The target was a flavodoxin-like domain-containing protein from Bacillota.

Target sequence: MIGIVYSSKTGNTQSLANSLNFMESKYCVSVEDAKDLEPVDLLCIGFWCDKGDCDDQMKQYLSTLRNQNVFLFGTAGFGKSKEYFEMILKNVQSHLDASNCVKGTWMCQGKMPLAIRAKFESNPEMLKNFDEALKHPNDKDVNSLIKSVNEVL

Starting nanobody, numbered sequentially along the chain: QVQLVETGGGLVQAGGSLRLSCVASGGTESIINQGWFRQAPGKERDFVAGITMKDGYIYYQDSVKGRFTISRDNAKNTVYLQMNSLKPEDTAVYYCKAADRRSAGSPTNRYVWGRGTLVTVSS

Predicted complex (target, then binder):
């Protein structure tokens, strides 16, 4: 039986958590509600990229975990390279005590609010990345996430 | 709370089609996703297809991809499973499921199941 704890700013990570919850889970909750949760065989933890890492509330939550099998999944608005995602996942994993076991990791792009697009108009590469991220998450991302979690169950 | 009723099961020859319906009632605004599971004789209950209520994301078990289509009609609070190119190995009791957030104050998920509808595919 899995548990799902997520932090989400604009809904991207929450949408992925809701899709992952197609499988029965003990709980599927926002990190702000993650108190006194029952033990699970695999804890799936969803984050959004905040300055190359997870947000502060998620950092605090991760630091409390002991002797837990973990699967990390996340969204990022501007990066799309494998190397960029790997750097973020390394930073996020650094908040976990060594007693925990990371069974797998996964990331995709996530759409950003259209209101901030104008901030990137002077940078064509960033604008291209913004527009590409508008397509994510999507059904392919959902399928990839679910398969990745199933591989480590 | 939320209640689910499946209809549309029956006997069909291989290669045929059936459409299953799952009507939800009782506070359906709290449903975060719905799906179909099936249980063949002597086997564990298996996931078939799912759809999220807010974003409409869809996931299929590999063995049904391309043959089955999950869809919804929000006006009727109904989720459908269109089953085409049916095979004898699709024979099972098909169950509708909903994930419900109405357990406010408790983070524990609440899953609601229908009673199932039998689909028999003859060769």
């Amino acid at each position: 039986m899995i548990g799902i704890v997520y932090s989400s700013k604009t809904g991207n990570t929450q949408s992925l958590a809701n899709s992952l919850n197609f499988m029965e889970s003990k709980y599927c909750v926002s990190v702000e509600d993650a108190k006194d949760l029952e033990p699970v065989d695999l804890l799936c933890i969803g984050f959004w990229c905040d300055k190359g890492d997870c947000d502060d509330q998620m950092k605090q939550y991760l630091s409390t975990l002991r002797n837990q099998n973990v699967f990390l999944f996340g969204t990022a608005g501007f990066g799309k390279s494998k190397e960029y995602f790997e750097m973020i996942l390394k930073n996020v994993q650094s908040h976990l005590d060594a007693s925990n076991c990371v069974k797998g990791t996964w990331m995709c792009q996530g759409k950003m609010p259209l209101a901030i697009r104008a901030k990137f108009e002077s940078n064509p590469e960033m604008l291209k990345n913004f527009d590409e991220a508008l397509k994510h998450p999507n059904d392919k991302d959902v399928n990839s996430l679910i398969k990745s979690v199933n591989e480590v169950l | 709370q939320v209640q689910l009723v499946e209809t549309g099961g029956g006997l069909v020859q291989a290669g045929g089609s059936l459409r299953l319906s799952c009507v939800a009632s009782g506070g359906t605004e709290s449903i975060i996703n719905q799906g179909w599971f099936r249980q063949a004789p002597g086997k564990e209950r298996d996931f078939v297809a799912g759809i999220t209520m807010k974003d409409g994301y869809i996931y299929y078990q590999d063995s049904v991809k391309g043959r089955f289509t999950i869809s919804r009609d929000n006006a009727k609070n109904t989720v459908y499973l269109q089953m085409n190119s049916l095979k004898p190995e699709d024979t099972a009791v098909y169950y509708c499921k909903a994930a419900d957030r109405r357990s406010a104050g408790s983070p524990t998920n609440r899953y609601v199941w229908g009673r199932g509808t039998l689909v028999t595919v003859s060769s």

All structures and changes in binding described here were predicted computationally, and none was measured in the laboratory.

In the first round, introducing p.Thr52Tyr into the binder greatly decreased its predicted affinity, and the starting design was kept. Thr52, in CDR2, had rested against target Asn18, Ser19 and Phe22. The tyrosine variant could not be placed reliably on the target, perhaps because the ring was too large for this space.

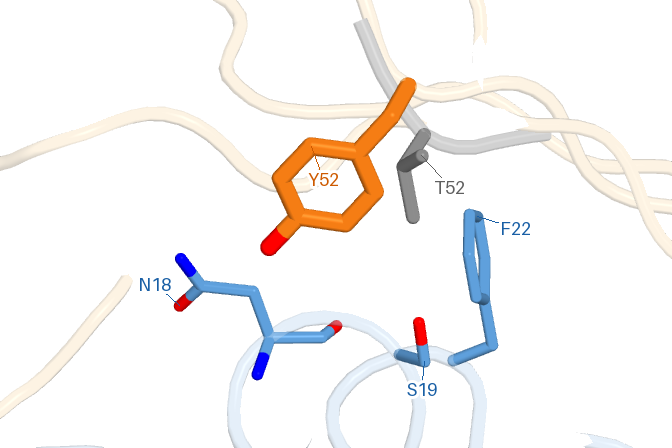
The change p.Thr52Tyr beside target Asn18, Ser19 and Phe22, with the old side chain in gray, the new one in orange and target residues in blue. Dashes in these pictures mark polar contacts in a single prediction; some don't hold up in repeat predictions, and the text doesn't count them.

With p.Thr108Tyr in CDR3, the predicted direction of binding was upward, and this variant became the best design so far. Threonine had only grazed target Lys26, whereas tyrosine lay against Lys26, Tyr27 and Glu38 and hydrogen-bonded to the Glu38 backbone. Its long, hydroxyl-tipped side chain probably reached surface that threonine had left unused. Elsewhere, binder Tyr59 gained contact with target Met23, and binder Lys65 no longer sat near the like charge of target Lys147.

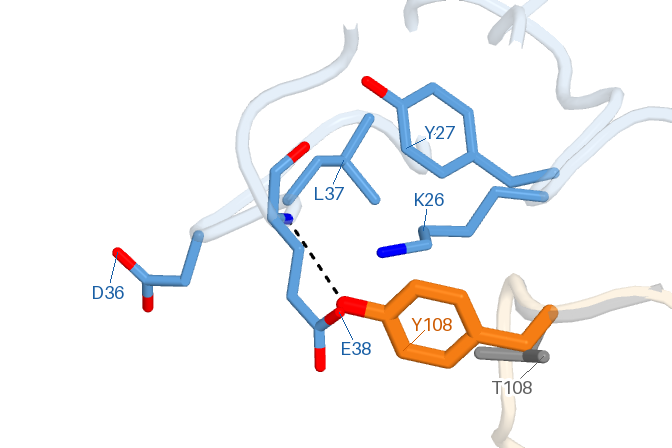
The change p.Thr108Tyr with target Lys26, Tyr27, Leu37 and Glu38.

Should the binder also carry p.Asn33Asp/p.Tyr59Gly, its affinity was expected to fall steeply, so the pair was discarded. Asn33, in CDR1, had touched target Phe22 and hydrogen-bonded to the Asn18 backbone, while Tyr59, in CDR2, had covered target Phe22, Met23, Asn143 and Ile146. No dependable binding arrangement emerged. Either a charge beside Phe22 or the loss of the aromatic ring could have been responsible.

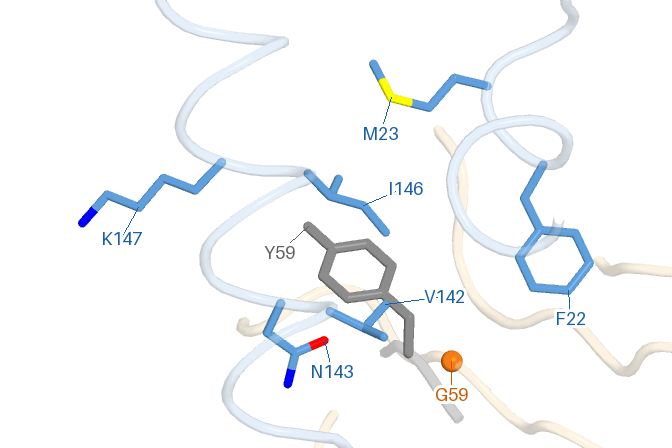
The change p.Tyr59Gly with target Phe22, Met23, Asn143 and Ile146.

Introducing p.Ile58Thr left predicted affinity essentially unchanged, and isoleucine was retained. Both residues hydrogen-bonded to target Asp139 through their own backbone, which may explain why the side chain mattered little at this CDR2 position.

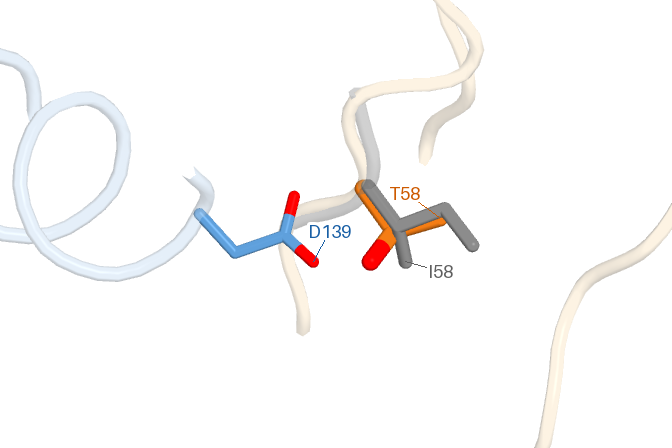
The change p.Ile58Thr with target Asp139.

For p.Ala99Tyr, modelled binding moved sharply downward, and the change was dropped. Ala99, in CDR3, had made only glancing contact with target Asn21, and the tyrosine variant yielded no trustworthy complex. Sparse contact, it seemed, did not guarantee room for a ring.

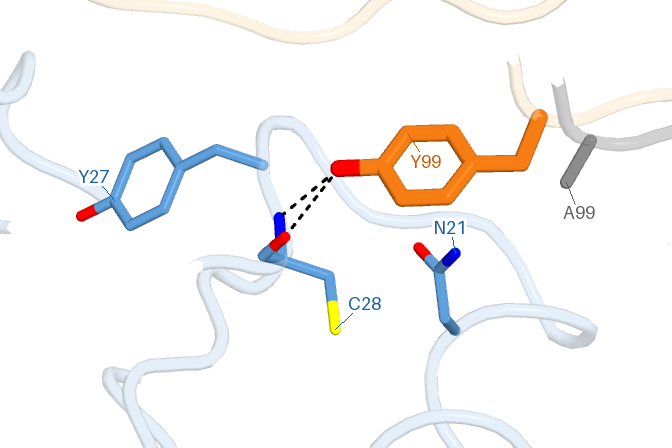
The change p.Ala99Tyr near target Asn21, Tyr27 and Cys28.

With p.Asp55Ala/p.Tyr57Leu in CDR2, affinity was expected to rise, and both changes entered the best design so far. Alanine gave up the aspartate's hydrogen bond to target Ser15 and merely brushed that residue. Leucine kept the tyrosine's packing against target Ser15, Asn138 and Val142 but lost Pro137, including a hydrogen bond to its backbone. Binder Phe47 and Tyr59 also lost touch with target Met23. These losses did not explain the gain, which could not be assigned to either change alone.

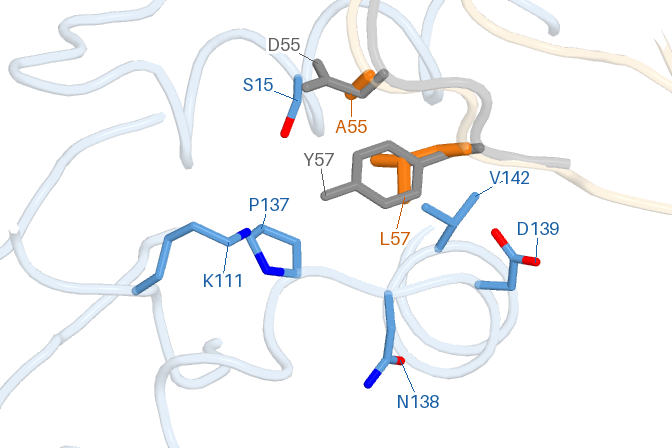
The changes p.Asp55Ala/p.Tyr57Leu with target Ser15, Pro137, Asn138 and Val142.

Introducing p.Ala55Gly/p.Leu57Arg decreased predicted affinity, so alanine and leucine stayed. Glycine made no persistent contact with the target. Arginine still lay against target Asn138 and Val142 and formed a salt bridge with Asp139, but no longer packed against Ser15. The new charge pair may not have compensated for the lost packing or for the flexibility that glycine brings to a loop.

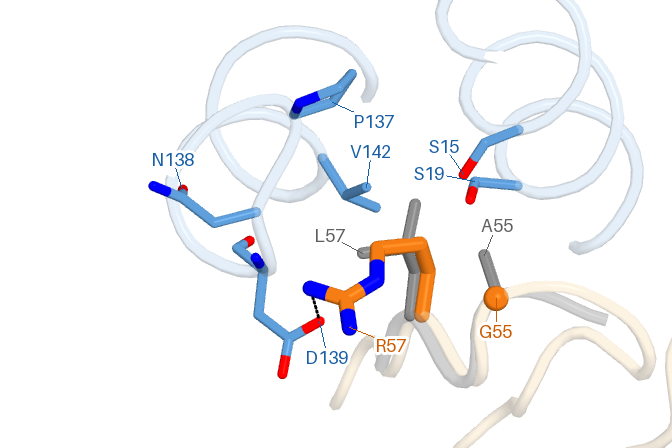
The changes p.Ala55Gly/p.Leu57Arg with target Ser15, Asn138, Asp139 and Val142.

For p.Thr52Ser, computed binding showed no clear movement, and threonine remained. Serine, shorter by a methyl group, kept the contact with target Phe22 but not those with Asn18 and Ser19. The position therefore appeared to tolerate trimming far better than enlargement.

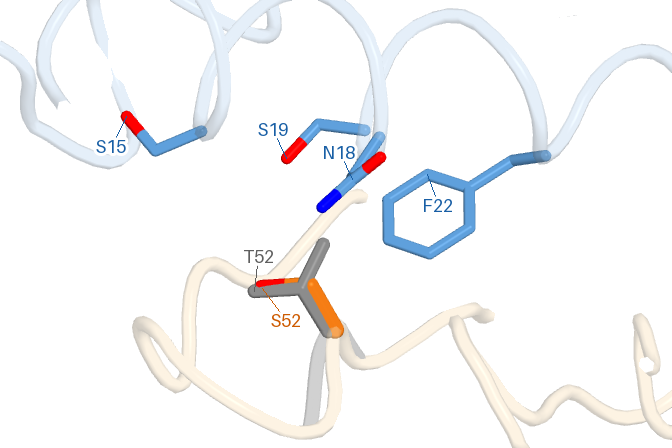
The change p.Thr52Ser with target Asn18, Ser19 and Phe22.

Should the binder carry p.Asn33Thr, its affinity was predicted to rise, and the change was carried into the best design so far. Threonine still packed against target Phe22, although the hydrogen bond to the Asn18 backbone disappeared, as did one between binder Tyr111 and target Asn21. The contacts alone did not account for the improvement, but a compact, less polar side chain may have suited the Phe22 ring better than an amide.

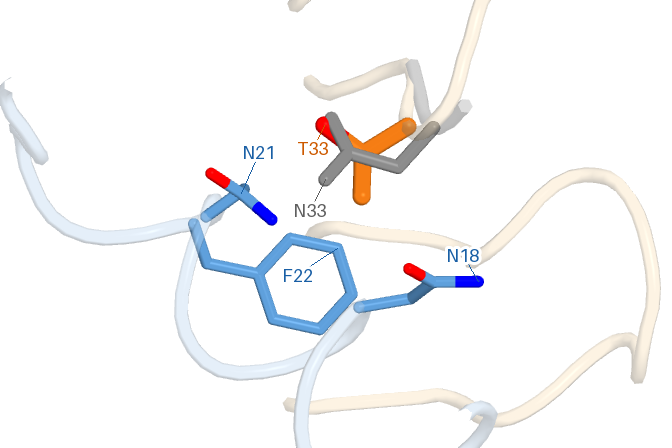
The change p.Asn33Thr with target Asn18, Asn21 and Phe22.

Introducing p.Gly50Asp/p.Tyr108Ser greatly decreased predicted affinity, and neither change was kept. In CDR2, aspartate pressed against target Phe22, which glycine had scarcely reached, while binder Thr52 and Tyr59 lost their contacts with that ring. Serine only skimmed target Lys26, giving up the tyrosine's hydrogen bond and its packing, which by then included target Leu37. Crowding at one site and lost coverage at the other could both have contributed.

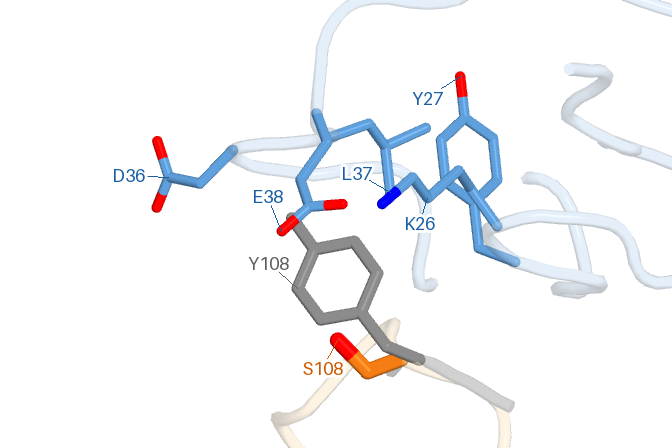
The change p.Tyr108Ser with target Lys26, Tyr27, Leu37 and Glu38.

With p.Thr33Phe/p.Ile58Lys, the predicted direction was steeply downward, and the pair was set aside. Lysine preserved the backbone hydrogen bond to target Asp139. Phenylalanine touched target Asn21 as well as Phe22, and binder Ala99 and Tyr111 gained packing against target Asn21 and Ser25, respectively, but binder Thr52 lost Phe22. The bulky ring may have disturbed the fit there, although its effect was not separated from that of the lysine.

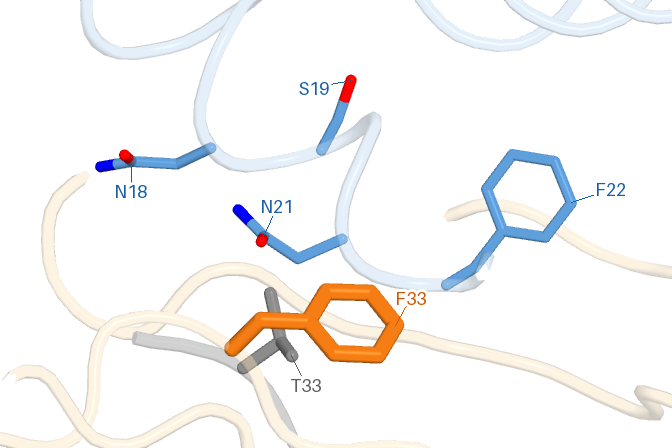
The change p.Thr33Phe with target Asn18, Asn21 and Phe22.

Were the binder to carry p.Tyr108Leu, its affinity was expected to fall, so tyrosine was retained. Leucine packed only against target Lys26, losing Tyr27, Leu37 and Glu38 along with the hydrogen bond. Binder Asn109 also lost its hydrogen bond to the backbone of target Ser25, although binder Tyr111 regained its bond to Asn21. Hydrophobicity alone thus seemed a poor substitute for the tyrosine's reach and hydroxyl group.

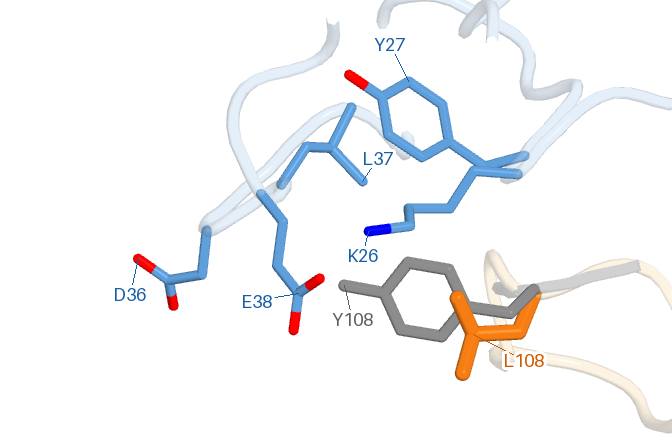
The change p.Tyr108Leu with target Lys26, Tyr27, Leu37 and Glu38.

Introducing p.Thr52Asp/p.Tyr59Leu lowered predicted affinity, and the best design so far stood. Aspartate made only faint contact with target Asn18, Ser19 and Phe22, where threonine had packed. Leucine met the same target residues as tyrosine, namely Phe22, Asn143 and Ile146. A carboxylate may have been unwelcome beside Phe22, but a poorer fit by leucine could not be excluded.

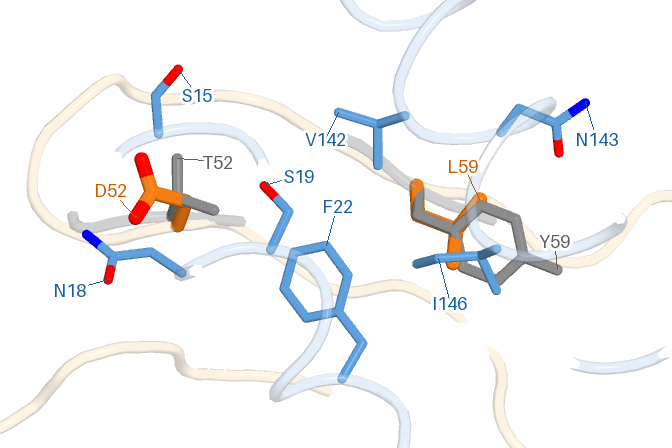
The changes p.Thr52Asp/p.Tyr59Leu with target Asn18, Ser19, Phe22, Asn143 and Ile146.

For p.Ile32Phe/p.Tyr108Ala, modelled binding went sharply downward, and both changes were discarded. In CDR1, phenylalanine rested on target Asn18, as isoleucine had. Alanine kept only a trace of contact with target Lys26, and binder Asn109 again lost its bond to the Ser25 backbone. The result agreed with the other replacements of Tyr108, though the phenylalanine may have added to the decline.

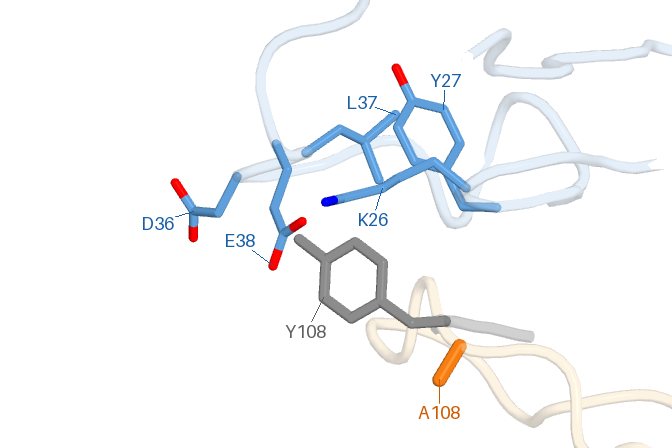
The change p.Tyr108Ala with target Lys26, Tyr27, Leu37 and Glu38.

Should the binder carry p.Gly50Thr, its affinity was predicted to fall, so glycine was kept. Threonine packed against target Phe22, and binder Tyr111 gained a hydrogen bond to the backbone of target Asn21, but binder Thr33 and Thr52 both lost Phe22. As with aspartate, a side chain here appeared to displace its neighbours from the ring.

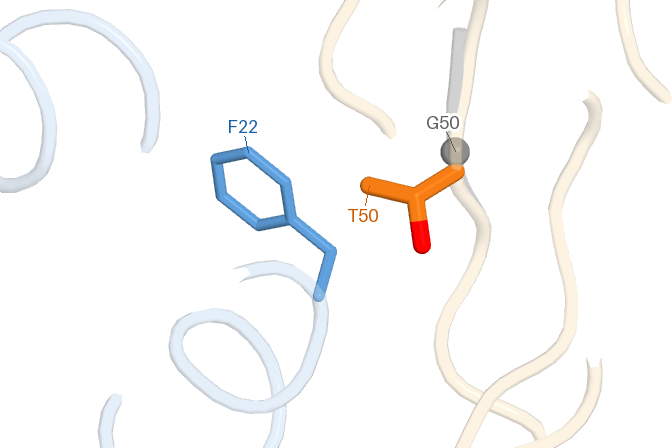
The change p.Gly50Thr with target Phe22.

The best design overall carried p.Asn33Thr/p.Asp55Ala/p.Tyr57Leu/p.Thr108Tyr. Its interface was modelled with confidence, and its predicted binding was far better than that of the starting nanobody.

Final sequence: QVQLVETGGGLVQAGGSLRLSCVASGGTESIITQGWFRQAPGKERDFVAGITMKAGLIYYQDSVKGRFTISRDNAKNTVYLQMNSLKPEDTAVYYCKAADRRSAGSPYNRYVWGRGTLVTVSS

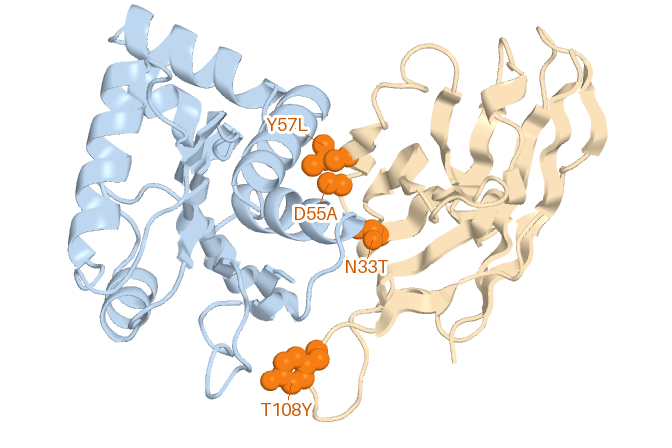
The whole final complex, with the target in pale blue, the binder in pale orange and the side chains that differ from the start as orange spheres.

Taken together, the predictions favored a close but uncrowded fit around target Phe22, with binder Phe47 and Tyr59 against the ring, small uncharged residues at 33 and 52, and glycine at 50. They favored tyrosine at binder position 108, spanning target Lys26, Tyr27, Leu37 and Glu38, and, as a pair, alanine at 55 and leucine at 57 near target Ser15 and Val142. Binder position 58 contributed through its backbone and accepted either isoleucine or threonine. The favored design also retained the hydrogen bonds of binder Asn109 and Tyr111 to target Ser25 and the salt bridge from binder Asp62 to target Lys147, although these binder residues were never varied. The predictions argued against tyrosine at 52 or 99, added bulk at 50 and smaller replacements for Tyr108. On the weaker evidence of paired changes, they also discouraged phenylalanine at 33, replacement of Tyr59 and aspartate beside target Phe22.